Side-chain swaps in a minibinder against a Leptospirillum oxidoreductase

The target was the oxidoreductase FAD/NAD(P)-binding protein from Leptospirillum.

Target sequence: MSEIIPFEENVRLFKFDTGGVDFPFHQGQFISLAGSDGKSSYFAIASPPSLKGSFEILVKRGNSTTDYLFSRSVGDRISISGPQGKGFALDPYVGKNLLFVGVGTAIAPLRSTLLTALERRNDFNRISFLFGTLTPNHIWFGDEMDEWHQKGAEVHITVTYPDETWDRHSGFVQDILRQSKDPLHETVVYLCGMKEMVEETTKVLKERSIPEEMILLNF

Starting binder, the first template: QLIKEEDLREFVKALRYYTGYEMSEEQEEELLRIVEKRFRENGELTAEDIEEIAIEFFSKHDLPI

The two are predicted to dock like this:
Amino acid sequence: MSEIIPFEENVRLFKFDTGGVDFPFHQGQFISLAGSDGKSSYFAIASPPSLKGSFEILVKRGNSTTDYLFSRSVGDRISISGPQGKGFALDPYVGKNLLFVGVGTAIAPLRSTLLTALERRNDFNRISFLFGTLTPNHIWFGDEMDEWHQKGAEVHITVTYPDETWDRHSGFVQDILRQSKDPLHETVVYLCGMKEMVEETTKVLKERSIPEEMILLNF
Amino acid sequence: QLIKEEDLREFVKALRYYTGYEMSEEQEEELLRIVEKRFRENGELTAEDIEEIAIEFFSKHDLPI
């Protein structure tokens, strides 16, 4: 564990140095990590494959495995296996509009994919990123999002429970997509979230005439 | 941010949507009962208060990601 970046009390970005060991992965893939009790959890890789000699995971505290991670320090060694999952393909979609849609910690595999796409920005037409979260206090990677915009991504944030300081979108990501008038022709959607989010968002995308084969999942 | 009593059910439902931990409908109802009890005891709850209650709940049940 080479770096710990706290986003809030219970959410941290962990960076792992591979110690010169090859760990090739594709954007949108997962790792498996065991806690002190031997119980494992899966974490999507939040960093792009181009990040040499390391990778990042986004962790929300709330079980024995994540409590174990939060108890660790920079310099500690952690047992990790993987990568797993099919990831998010980019090469078949050169020339397309890219739409990233995610909620909560599912921003991690979408960030991995977005950063990889931005390394090849001229291969793609419009790039849009829609992130949903609970309140304005749960906007992770907020400092990076200006860089994403400067590199050619349109970033949209929606919160379900806004406060008095919030002047952007409100509601779930599927509500934003239902209300949007932006054209979705020639668009591939990179979709990640819990089952109900994926189902509800897929329904809206199909109502907006996106074919099922253009709605990509990384599981 | 304060959460109104009439909004507690929908807030807990939304929290399940964003948490990343697998929670059954029965567990969601159990969490809601705990939150409602804390609301009655305190007279008010912030979003942060409810989230701390939820993290304690996830840990107690050792919910999977």

All structures and effects on binding here were computed from a model's assessment of the interface, and none was measured.

The first variant, A14L+Y17E, was predicted to be severely damaging. The binder could no longer be placed reliably on the target. Its Y17, in helix 1, had rested against target V103, F172, M194 and M197 and hydrogen-bonded to Q174, while A14 had grazed target L134, T160, Y161 and F172. A charge on that greasy patch or a bulkier residue at 14 could each explain the loss.

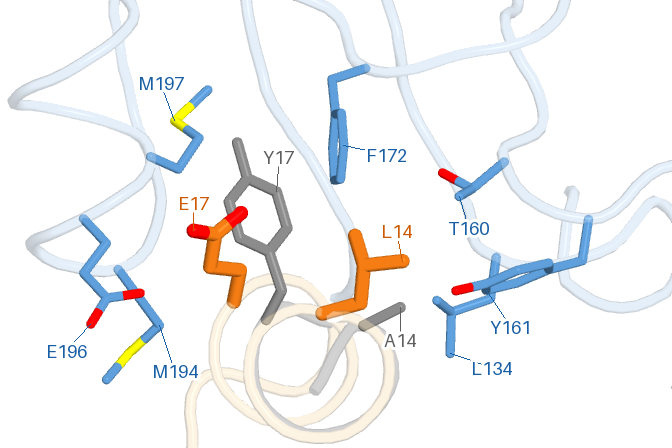
Y17E and A14L near target L134, Y161, F172 and M197, with old side chains gray, new ones orange and target residues blue. Throughout, dashed lines are the polar contacts of just the one model drawn; only those that persist from model to model count as bonds in the text.

Y21I+S59L was expected to give a weaker binder than the template. The binder's Y21 had lain along the target loop from K60 to N63, hydrogen-bonding to its backbone and to T66, whereas isoleucine only brushed G62. Binder L59 met target G62, N63 and D67 but lacked the serine's backbone hydrogen bond. Losing the ring probably outweighed whatever the leucine added.

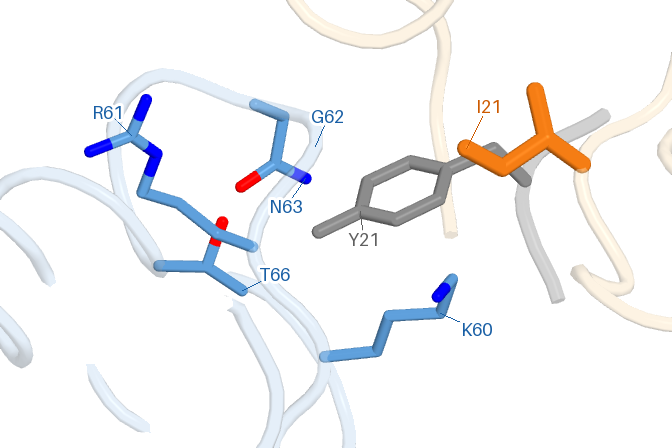
Y21I beside target K60, R61, G62, N63 and T66.

For E51S+S59A, both in helix 3, the prediction was a much weaker binder. No trustworthy complex emerged. Binder E51 had touched target L134 and hydrogen-bonded to H138, a reach that serine probably lacks. Binder S59 had bonded to target G62 through its backbone, which alanine could also offer, so position 51 was the likelier culprit.

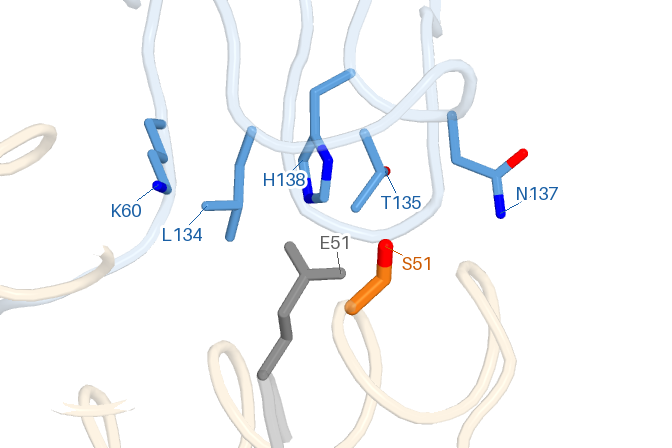
E51S with target K60, L134, T135, N137 and H138.

E10P+T19S was predicted to be tolerated, without benefit, and the template stayed unchanged. Before and after the swaps, binder positions 10 and 19 only skimmed target Y161 and K60, respectively. Their place at the rim may explain the indifference, although proline often strains a helix.

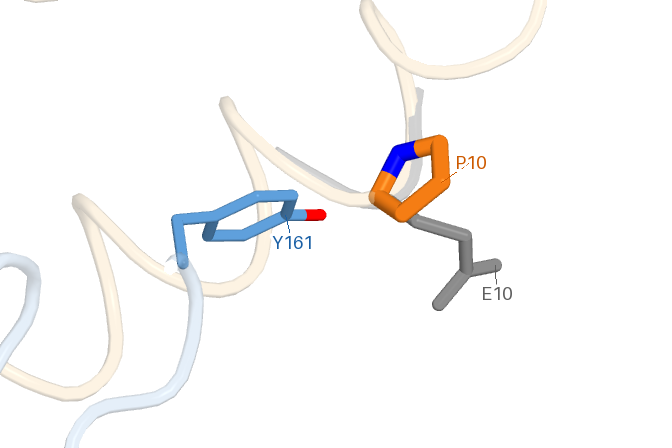
E10P next to target Y161.

Next came R16F+D62A, predicted to be highly damaging. The model found no dependable binding arrangement. Binder R16 had made only glancing contact with target M194 and E196, but D62, in the binder's tail, had formed a salt bridge with target K39 and hydrogen bonds with S64. Removing that polar anchor seemed the likelier cause, though the new phenylalanine could have contributed.

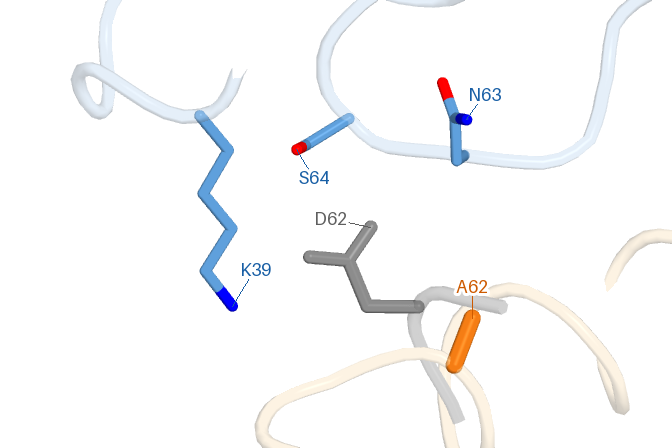
D62A with target K39, N63 and S64.

Q1M+S59L was predicted to be advantageous and became the template. Binder Q1 had hydrogen-bonded to the backbone of target Y161 and P162, while methionine lay against T135, Y161 and D163. Binder L59 covered target G62, N63 and D67, this time keeping the backbone bond to G62. Both swaps plausibly buried more surface, and neither could take sole credit.

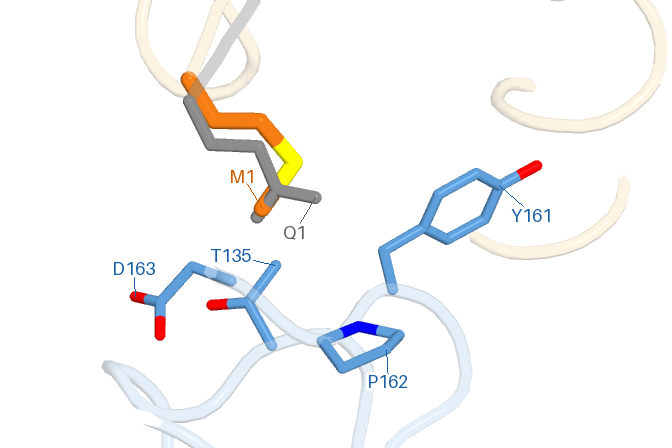
Q1M among target T135, Y161, P162 and D163.

On this new template, Y18F+F58S was expected to weaken binding. Binder F18 still filled the pocket lined by target V103, G132, T133, L134, T160 and F172, but without the hydroxyl it lost hydrogen bonds to T160 and the T133 backbone. Binder S58 gave up a ring and gained a bond to the backbone of target G62. Binder F11 also lost its backbone bond to target Y161, so several small losses may have added up.

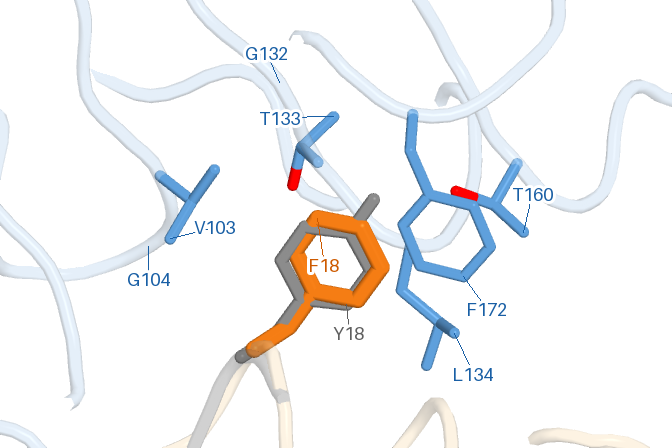
Y18F surrounded by target V103, T133, L134, T160 and F172.

The variant Y18F+I65N was predicted to be neutral and was not kept. Position 18 again lost its hydrogen bonds. At the binder's C-terminus, N65 traded the isoleucine's nonpolar contact with target F43 for hydrogen bonds to S41 and N63. A gain at the tail may have offset a cost in the pocket.

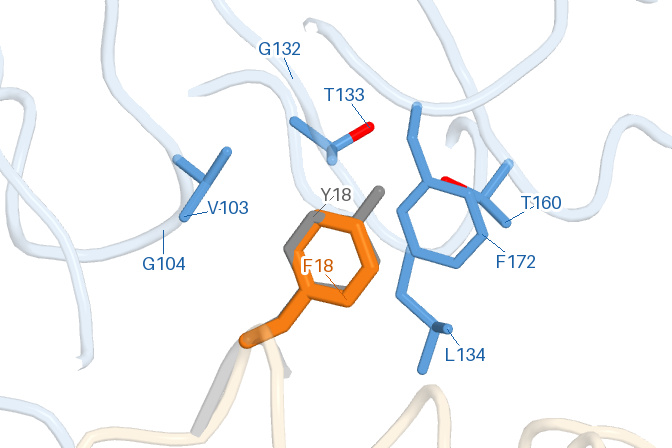
Y18F with target G132, T133, L134 and T160.

Removing two hydroxyls with Y18F+Y21F was predicted to be damaging. Both rings kept their neighbours, but the pocket hydrogen bonds disappeared, along with those from binder Y21 to target K60, G62 and T66. This suggested that the hydroxyls together contributed something beyond the fit of the rings.

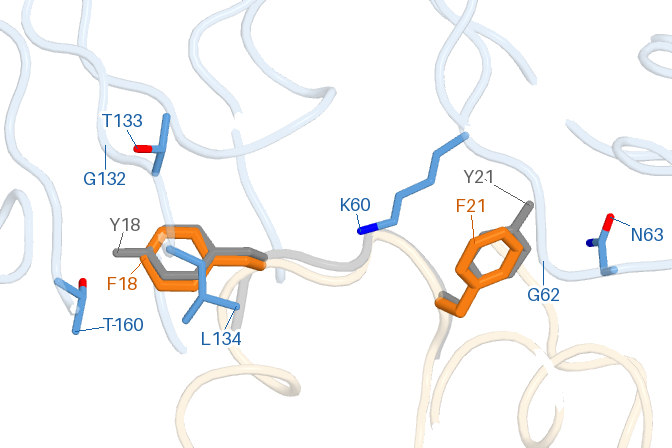
Y18F and Y21F with target K60, G62, N63, T133 and T160.

A weaker binder was also expected from F11L+L15M, in helix 1. Binder F11 had spanned target L134 and Y161 and made a backbone hydrogen bond to the latter, while leucine kept only the side-chain contact with Y161. Binder M15 touched target L134 just as L15 had. The smaller residue at 11 was the more apparent cost, and a new salt bridge from binder R16 to target E196 evidently did not compensate.

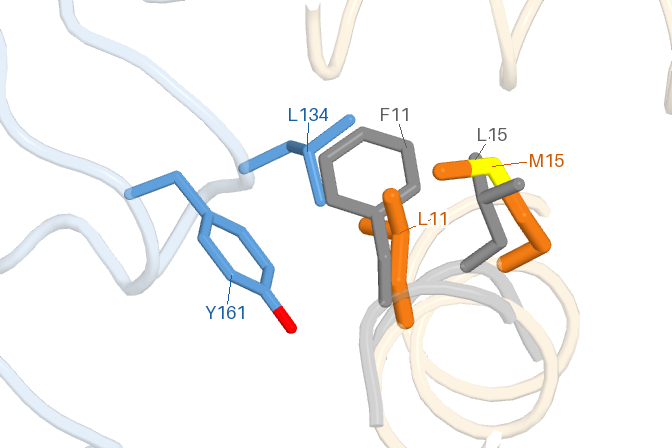
F11L and L15M beside target L134 and Y161.

T19S+I65N was expected to make a stronger binder, and both swaps joined Q1M and S59L in the template. Binder position 19 remained at the fringe of target K60, while N65 again exchanged target F43 for hydrogen bonds with S41 and N63. Since T19S had been part of a neutral pair earlier, the asparagine was the more plausible source of the gain, although it was never tested alone.

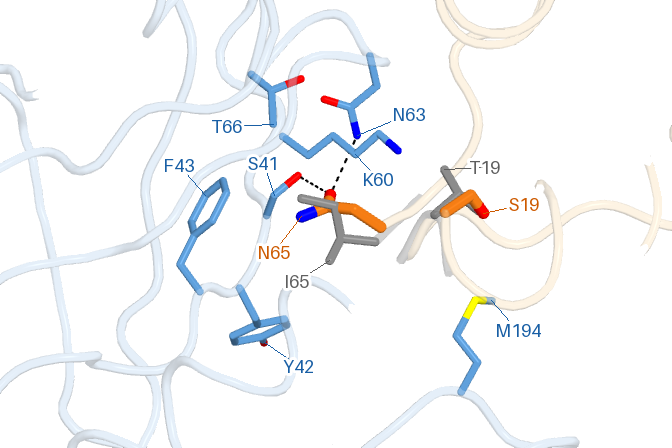
I65N and T19S with target S41, F43, K60 and N63.

Against the updated template, Y21F+F58S was predicted to be tolerated, but it was not carried forward. Binder F21 lost its hydrogen bonds yet stayed along the target's K60 to N63 loop and touched T66, and binder S58 bonded to the backbone of target G62. Each swap had fared worse when paired with Y18F, which hinted that they were affordable while Y18 kept its hydroxyl, though the template also differed.

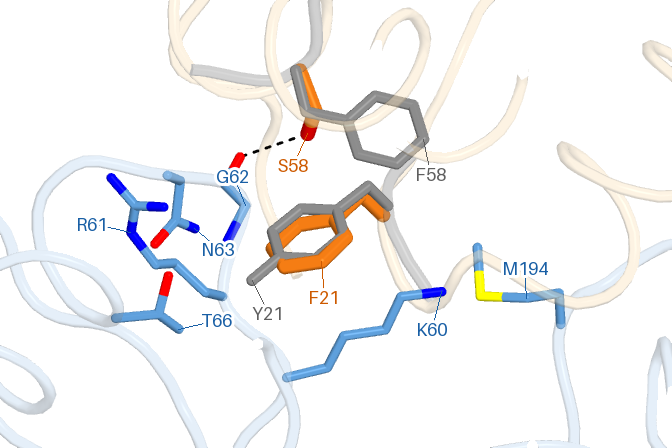
Y21F and F58S along target K60, R61, G62, N63 and T66.

With G20A+E51Q, the predicted effect was damaging. Binder A20 reached target K60, and Q51 kept both the contact with target L134 and the hydrogen bond to H138. These contacts did not explain the decline. The binder's loop may need glycine's flexibility, or the charge at 51 may matter.

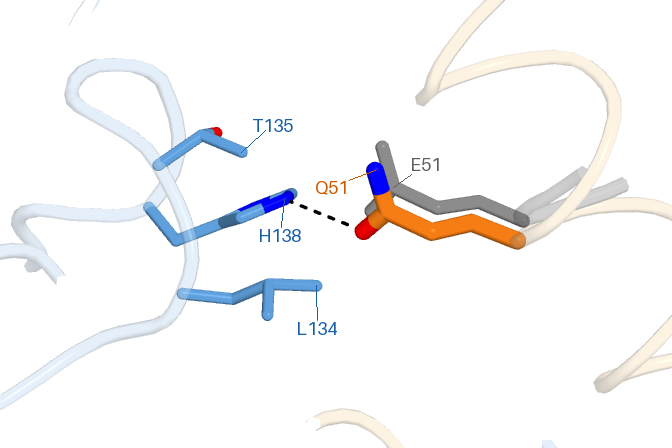
E51Q near target L134, T135 and H138.

Y18F+E52Q left predicted binding about level, and the template stood. The swap at binder position 52 removed a negative charge close to target E9, while F18 once more lacked the pocket hydrogen bonds. Relief of repulsion may have balanced that loss, or both effects may have been small.

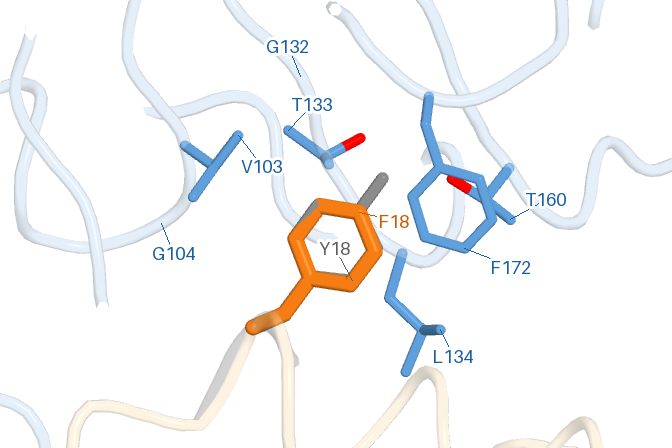
Y18F amid target V103, G104, T133, T160 and F172.

Y18F+I55T was predicted to be tolerated, again with no gain to keep. Binder I55 had leaned on target N10, whereas threonine made only faint contact with N10 and R61. The F18 ring stayed seated in its pocket. Neither the bulk at 55 nor the hydroxyl at 18 appeared essential in this template.

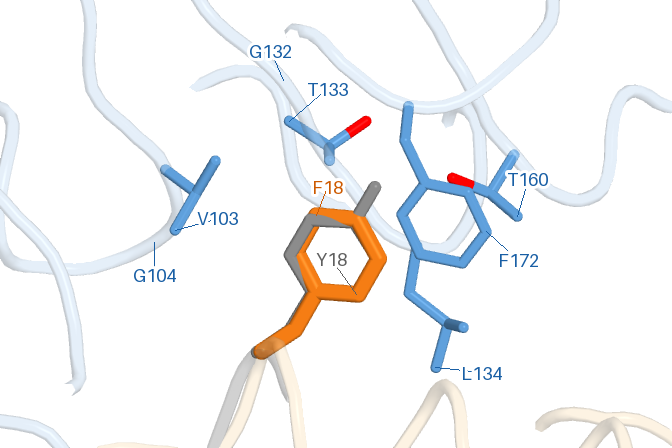
Y18F beside target V103, T133, L134 and T160.

The best design overall carried Q1M+T19S+S59L+I65N. It was expected to be a stronger binder than the starting design, and its interface was modelled with confidence.

Final sequence: MLIKEEDLREFVKALRYYSGYEMSEEQEEELLRIVEKRFRENGELTAEDIEEIAIEFFLKHDLPN

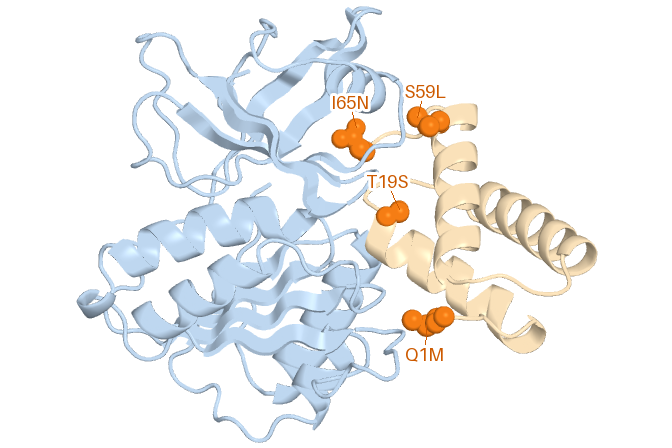
The whole final complex, with the target pale blue, the binder pale orange and the side chains that differ from the start as orange spheres.

Because swaps always came in pairs, the preferences at single positions remained inferences. The predictions favored an aromatic core on the binder: F11 across target L134 and Y161, Y17 on the nonpolar patch around target V103, F172 and M197, Y18 in the pocket by target T133 and T160, and Y21 along the target's K60 to N63 loop. Phenylalanine could sometimes stand in at 18 or 21, but tyrosine, with its added hydrogen bonds, was the safer choice.

Around that core, the predictions favored polar binder residues with specific partners: E51 for target H138, D62 for target K39 and S64, and N65 for target S41 and N63. Nonpolar side chains at binder positions 1 and 59 were favored together, while positions 10, 19, 52 and 55 seemed permissive. The changes to avoid were those found in variants with weaker predicted binding: a charge at 17 with added bulk at 14, aliphatic replacements for the rings at 11 or 21, loss of the hydroxyls at 18 and 21 together, Y18F with F58S, short side chains at 51 or 62, and G20A with E51Q.